# Substitutions in a minibinder against a Leptospira PIN family toxin

The target is a putative toxin-antitoxin system toxin component of the PIN family, from Leptospira.

Target sequence: MKIVLDTNVLLSSYLFQGYTAEVFDHVWLNHEIIVSEWILEEFREVCSRKFKIKDKEILEVLDHLKSGAKVYQPKGLPPKVSADPDDDNILHIAVFSKADWILSGDSDLLKLKQFQKIEIISPREYKLKFLV

Starting binder sequence: SLRAELRAQRDRILRILRRFGVGEALRERFRAAVDAGSLRETRDALNAALDVLSRLDDDSPERSQAMFIARFAKKKVNTGAHREALSEAARRHN

Structure prediction before any mutation:
Amino acid sequence: MKIVLDTNVLLSSYLFQGYTAEVFDHVWLNHEIIVSEWILEEFREVCSRKFKIKDKEILEVLDHLKSGAKVYQPKGLPPKVSADPDDDNILHIAVFSKADWILSGDSDLLKLKQFQKIEIISPREYKLKFLV
Amino acid sequence: SLRAELRAQRDRILRILRRFGVGEALRERFRAAVDAGSLRETRDALNAALDVLSRLDDDSPERSQAMFIARFAKKKVNTGAHREALSEAARRHN
């Protein structure tokens, strides 16, 4: 499966312990992780600004993430589907990369359930189906 | 390789564990696991270290960074062990 991970799934996976980190490890080992340059930059900015992680450690995490993920820079403009432009950026990379799933905890994305045959699932839903 | 990456981080992690009062026995357990190249024992030592760090009554940025560094080492173990096994199997089939 080709699975887009949103920024918050990445943050939870690297910065906290819990089921999202377990889900991330399972996706890493069993599927193709898809991210965009925009997702990586948002991840870097949140790590630095909100969580005060030093640039050296952020670069090491980004290097690790890039070693296991396929990184895209989508062309064109994102779709205008959500009131939140960040959601539209996630949909954009998912369409551009021909992803099968979007893994997100964001309620606005999850309410769509599907976008252009791309399924939108939560980390909890993934865990219940594959990590029992 | 993953074992080489862990060895490169070994002394940094040990200094962090010592700074935050993680006992000598657990620090030695971690060091020995890394030196032996045991990914499973390294993960187990990191889990024990994270448990100790999480119980500290210390909200400092330094403790938060220590937790992050230990978690990231564990992340590398969890995401790397399967890939080394697959690479070994692929070499045998080629």
């Amino acid at each position: 499966m080709k699975i887009v991970l949103d920024t918050n799934v990445l943050l939870s996976s690297y910065l906290f312990q819990g089921y999202t980190a377990e889900v991330f490890d399972h996706v890493w080992l069993n599927h193709e992780i898809i991210v965009s340059e925009w997702i990586l930059e948002e991840f870097r900015e949140v790590c630095s600004r909100k969580f005060k992680i030093k640039d050296k450690e952020i670069l090491e995490v980004l290097d690790h993430l890039k070693s296991g993920a396929k990184v895209y820079q989508p062309k064109g403009l994102p779709p205008k589907v959500s009131a939140d432009p960040d959601d539209d950026n996630i949909l954009h990379i998912a369409v551009f990369s021909k992803a099968d799933w979007i893994l997100s905890g964001d309620s606005d994305l999850l309410k769509l359930k599907q976008f252009q045959k791309i399924e939108i699932i939560s980390p909890r839903e993934y865990k219940l189906k594959f990590l029992v | 390789s993953l074992r080489a990456e862990l060895r490169a981080q070994r002394d940094r992690i040990l200094r962090i564990l010592r700074r935050f009062g993680v006992g000598e026995a657990l620090r030695e357990r971690f060091r020995a696991a890394v030196d032996a190249g045991s990914l499973r024992e390294t993960r187990d030592a990191l889990n024990a270290a994270l448990d100790v760090l999480s119980r500290l009554d210390d909200d400092s940025p330094e403790r938060s960074q220590a937790m992050f560094i230990a978690r990231f080492a564990k992340k590398k173990v969890n995401t790397g062990a399967h890939r080394e096994a697959l690479s070994e199997a692929a070499r045998r089939h080629n």

Nothing here was measured: every structure and outcome is a computed prediction.

## Round 1: T79V

Binder T79, on helix 4, lay against target W28 and H64 and hydrogen-bonded to both, reaching W28 through its backbone. Valine gave a large predicted loss. The variant could not be placed reliably on the target. Since valine is about the size of threonine, the missing hydroxyl was the likely cause.

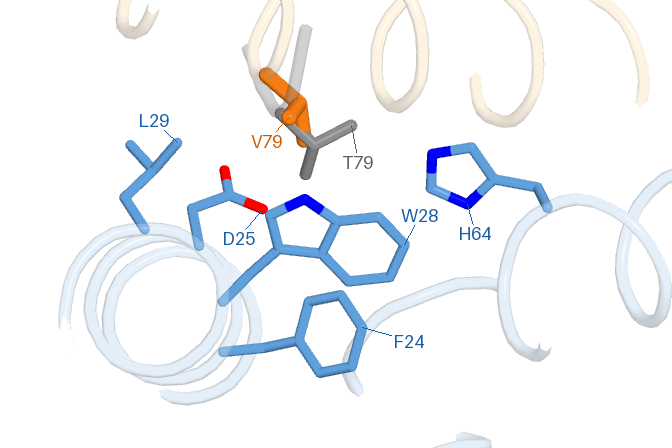
T79V overlaid on the parent's pose near target W28 and H64, with the old side chain gray, the new one orange and target residues blue. In every panel, a dashed line is a polar contact in that particular model; some don't hold up in repeat predictions, and the text doesn't count them.

## Round 2: L50S and T79I

Binder L50, on helix 3, only grazed target Q17, while T79 held target W28 and H64. The pair was far inferior to the parent by the score, and no dependable pose emerged. Isoleucine also lacks the hydroxyl, which fits the previous round, although L50S may have contributed.

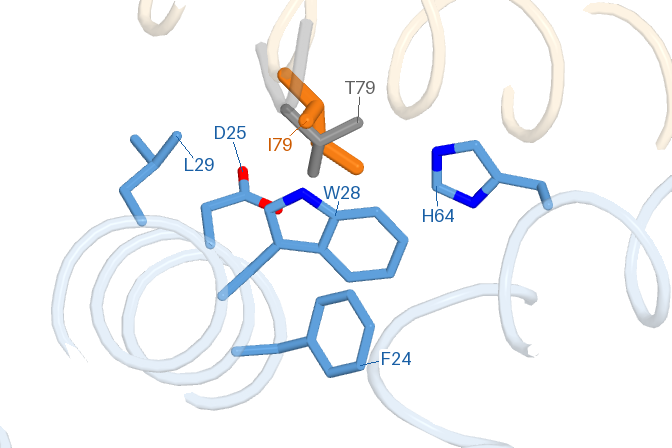
T79I overlaid on the parent's pose, beside target W28, L29 and H64.

## Round 3: R12Y and N78D

Binder R12, on helix 1, formed salt bridges with target E57 and E60, and N78, on helix 4, hydrogen-bonded to target D25. Replacing both was expected to hurt badly. The binding mode became uncertain. Removing a positive charge and adding a negative one probably suited these acidic partners poorly, but neither substitution was tested alone.

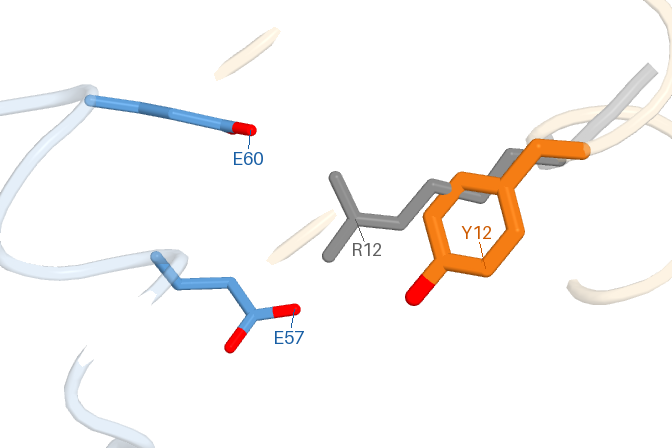
R12Y superimposed on the parent's pose, with target E57 and E60.

## Round 4: Q65E

Binder Q65, on helix 4, made a hydrogen bond to target E57. Glutamate brought a large predicted loss and left no trustworthy pose. It keeps glutamine's shape but trades a hydrogen-bond donor for a negative charge, so repulsion from E57 is a plausible explanation.

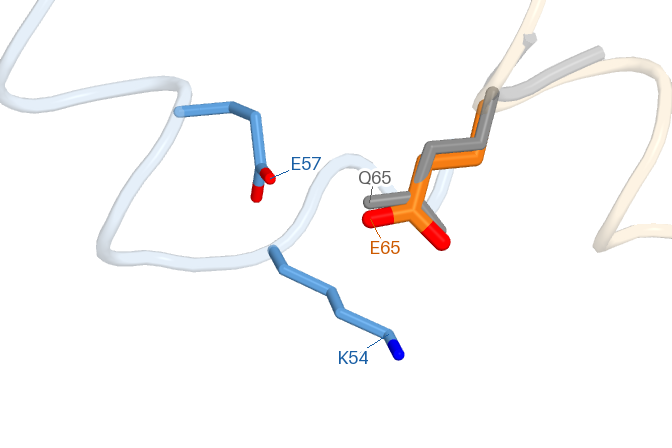
Q65E overlaid on the parent's pose, near target K54 and E57.

## Round 5: Q65E and K74L

The same substitution opposite target E57 was combined with leucine at binder K74, a helix 4 residue that just brushed target Q17. By the score, this variant was inferior to the parent. The drop was smaller than with Q65E alone, so K74L may have offset some of it, but the pose was too uncertain to show how.

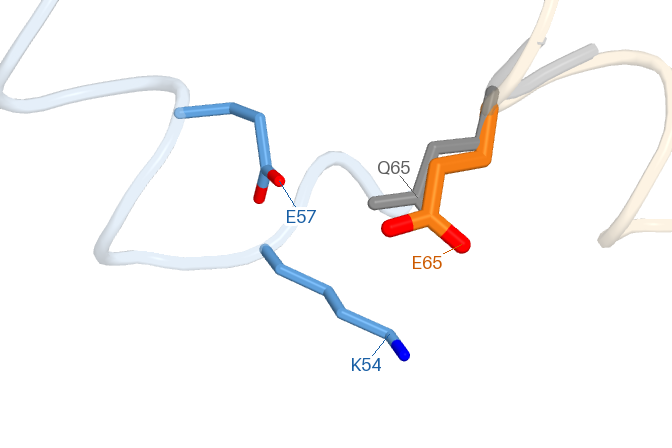
Q65E from the double variant, set on the parent's pose with target K54 and E57.

## Round 6: F68Y

Binder F68, on helix 4, nestled among target L15, I53, E57 and V61. Tyrosine was expected to hurt. No reliable placement was found, but its extra hydroxyl would presumably be crowded or short of hydrogen-bond partners in this mostly hydrophobic pocket.

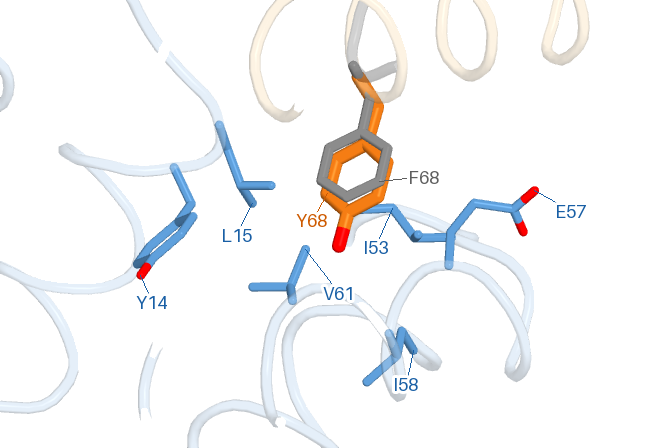
F68Y overlaid on the parent's pose, among target L15, I53, E57 and V61.

## Round 7: F68H and K76H

Histidines replaced binder F68, in that pocket, and K76, which rested against target H64 farther along helix 4. The result was a large predicted loss, with no settled pose. A smaller, more polar ring probably filled the pocket poorly, though the share due to K76H is unknown.

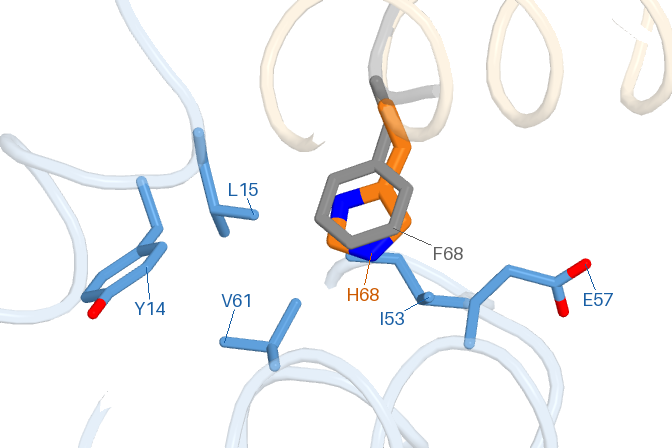
F68H superimposed on the parent's pose, with target Y14, L15, I53 and V61.

## Round 8: L50H and R71L

Binder L50 lay at the edge of target Q17. Binder R71, on helix 4, touched target F16 and Q17 and hydrogen-bonded to the L15 backbone. The variant was about level by the score, so the starting design remained the parent.

H50 now leaned on Q17 and hydrogen-bonded to it, while L71 kept the F16 and Q17 contacts without the backbone bond. One new hydrogen bond may have balanced the lost one.

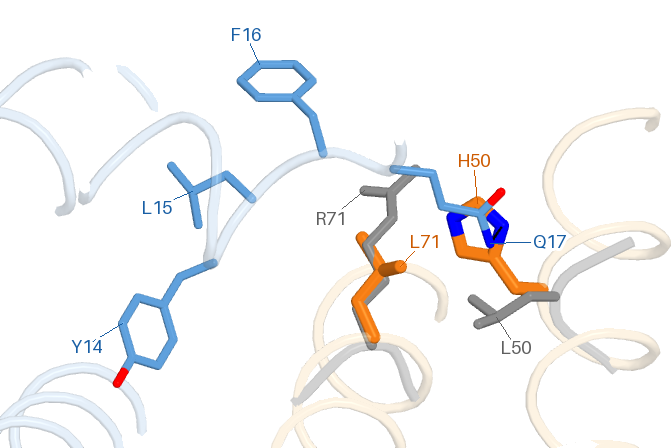
R71L and L50H beside target L15, F16 and Q17.

## Round 9: I69R and F72L

On helix 4, binder I69 scarcely reached target E57, and F72 lay across target Y14, E60, V61 and H64. Together the substitutions gave a large predicted gain, and this variant became the parent.

R69 formed salt bridges with E57 and E60, and L72 kept the old ring's partners except Y14. Elsewhere, binder D51 and S54 engaged target Q17, and binder P61 met target K52. Binder R12 lost its bridge to E60, and binder Q65 and R71 lost their hydrogen bonds to target E57 and L15. Charge pairing by R69 is an attractive explanation, but its effect cannot be separated from that of L72.

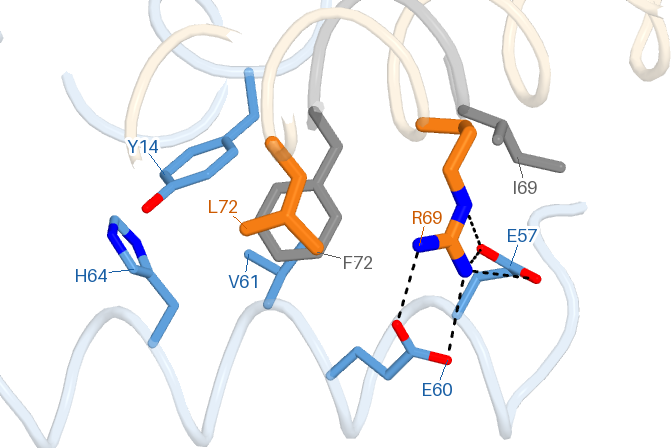
F72L and I69R with target Y14, E57, E60, V61 and H64.

## Round 10: L50S and M67W

Binder L50 made only marginal contact with target Q17, and M67, on helix 4, sat against target L15. This combination was far inferior to the new parent by the score. It had no convincing pose. Tryptophan may have been too bulky, or serine may have weakened helix 3.

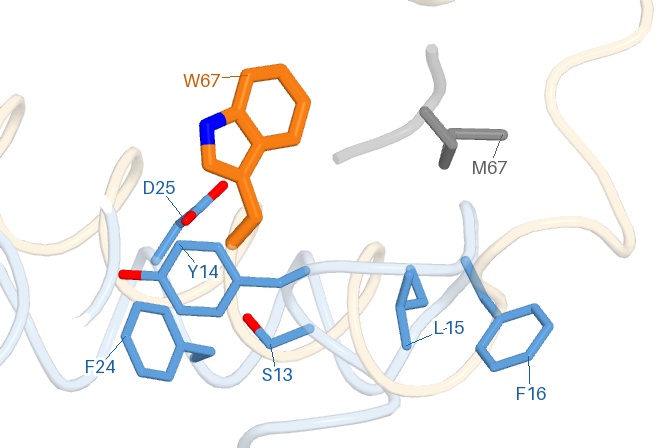
M67W overlaid on the parent's pose, near target Y14, L15 and F16.

## Round 11: S54G and R63F

Binder S54, on helix 3, touched target Q17, whereas R63, on helix 4, had no consistent target partner. The pair was superior by the score, and both substitutions were carried forward. G54 hardly reached Q17 and F63 found no lasting contact, so the contacts do not explain the gain.

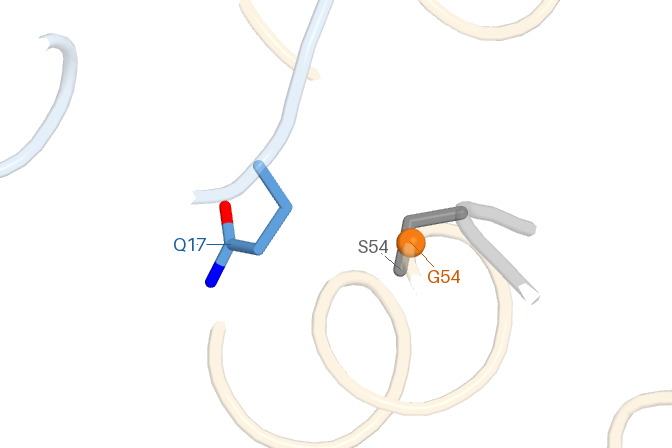
S54G next to target Q17.

## Round 12: K74F

In this parent, binder K74 formed a salt bridge with target D25. Phenylalanine was expected to hurt considerably.

F74 had no stable partner. Binder R12, P61 and S64 also lost contacts with target E57, K52 and F51, although binder Q65, R71 and L72 gained some. Losing the charge pair probably mattered. K74 had lacked that bridge in round 5, which may be why leucine showed no added cost there.

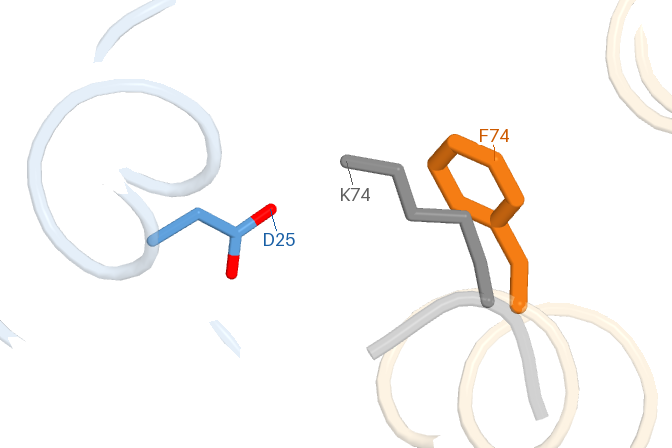
K74F beside target D25.

## Round 13: H82L

Binder H82, toward the end of helix 4, rested on target L29. Leucine produced a large predicted loss.

L82 made no persistent target contact. Binder R71, L72 and K75 picked up interactions, while binder R12, D51 and P61 lost theirs with target E57, Q17 and K52. Hydrophobic character alone was apparently no substitute for the histidine ring.

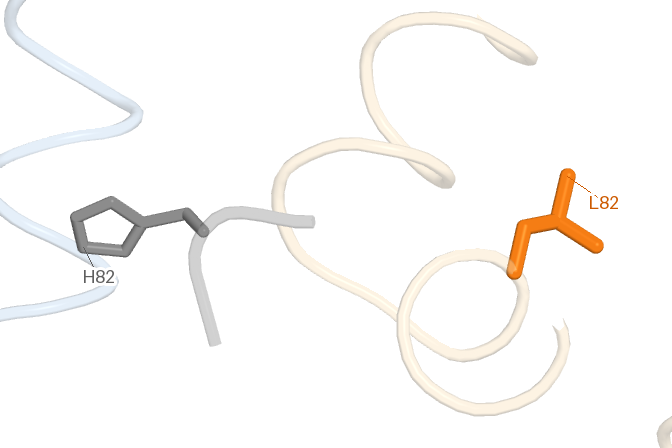
H82L with the parent laid onto the variant's pose, and no target residue near enough to draw.

## Round 14: F68Y

By now binder F68 was surrounded by target Y14, L15, F43, C47, I53, E57, I58 and V61. Tyrosine in this background was far inferior by the score. The binder adopted a different pose, in which Y68 had no steady partner. As in round 6, the pocket seemed unable to accommodate a hydroxyl.

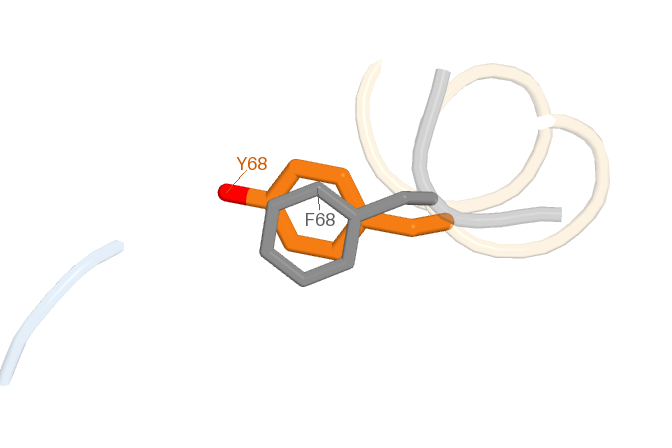
F68Y with the parent laid onto the variant's pose, and no target residue within drawing range.

## Round 15: H82Q

Binder H82, the neighbor of target L29, was changed to glutamine. A large predicted loss followed. Q82 still touched L29, so the contacts leave this unexplained. Taken with H82L, it suggests that something particular to histidine, perhaps its flat ring, mattered.

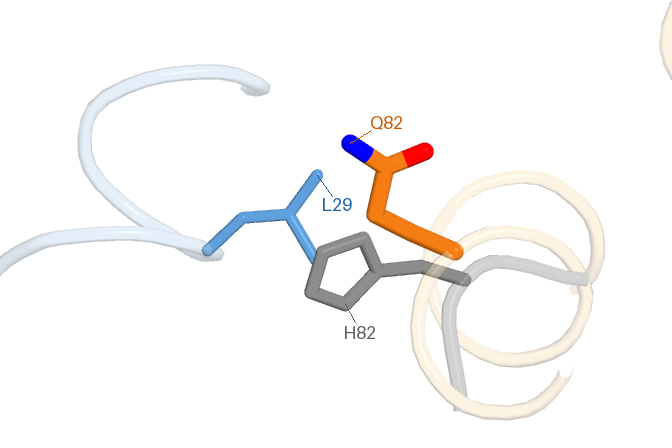
H82Q next to target L29.

## Round 16: K75V

Binder K75, on helix 4, hydrogen-bonded to target S13, formed a salt bridge with D25 and lay along S13, Y14, F24 and H64. Valine was expected to help, and it was kept.

V75 gave up those polar bonds and sat among target Y14, F24, W28 and H64. Binder N47 and M67 gained contacts with target Q17, while binder R71 lost its hydrogen bond to Q17 and reached target A21. A compact nonpolar side chain probably suited this aromatic patch better than a charged one.

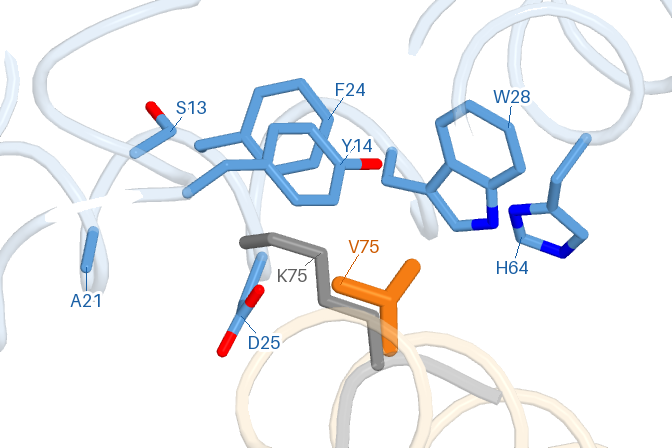
K75V among target S13, Y14, F24, D25, W28 and H64.

## The final design

The best design came from round 16 and carried S54G, R63F, I69R, F72L and K75V. It was far superior to the start by the score, and its interface was predicted with confidence.

Final sequence: SLRAELRAQRDRILRILRRFGVGEALRERFRAAVDAGSLRETRDALNAALDVLGRLDDDSPEFSQAMFRARLAKVKVNTGAHREALSEAARRHN

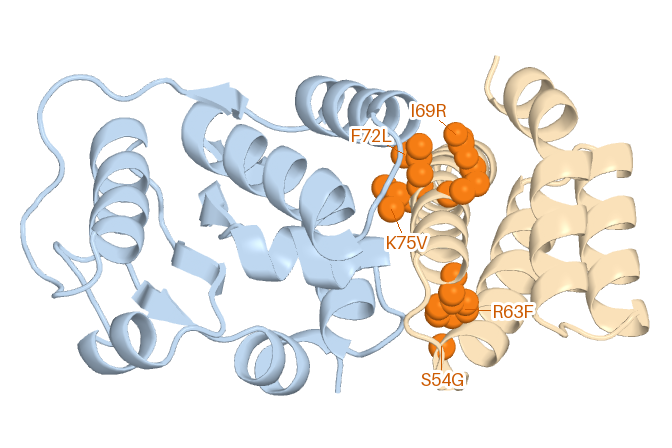
The final complex, with the target pale blue, the binder pale orange and side chains that differ from the start as orange spheres.

## What this target wants from a binder

The predictions favor an interface carried by binder helix 4, with a nonpolar center. That means phenylalanine at 68 in the pocket around target L15, I53 and V61, and valine at 75 against the target's aromatic patch. Leucine at 72 fits between them, though it was only tested together with R69.

Around that center, they favor positive or hydrogen-bonding side chains facing the target's acids: binder R12, Q65 and R69 near target E57, with R69 also reaching E60, and binder R71 and K74 at target D25. Farther along, they favor threonine at 79 and histidine at 82, beside target W28 and L29. Binder helix 3 adds N47, L50 and D51 around target Q17.

The predictions argue against polar rings at binder position 68, negative charges facing the target's acids, aliphatic replacements for binder T79, breaking binder K74's salt bridge, and leucine or glutamine at 82. A salt bridge was not always worth keeping, however: at binder position 75, amid aromatic neighbors, valine was preferred.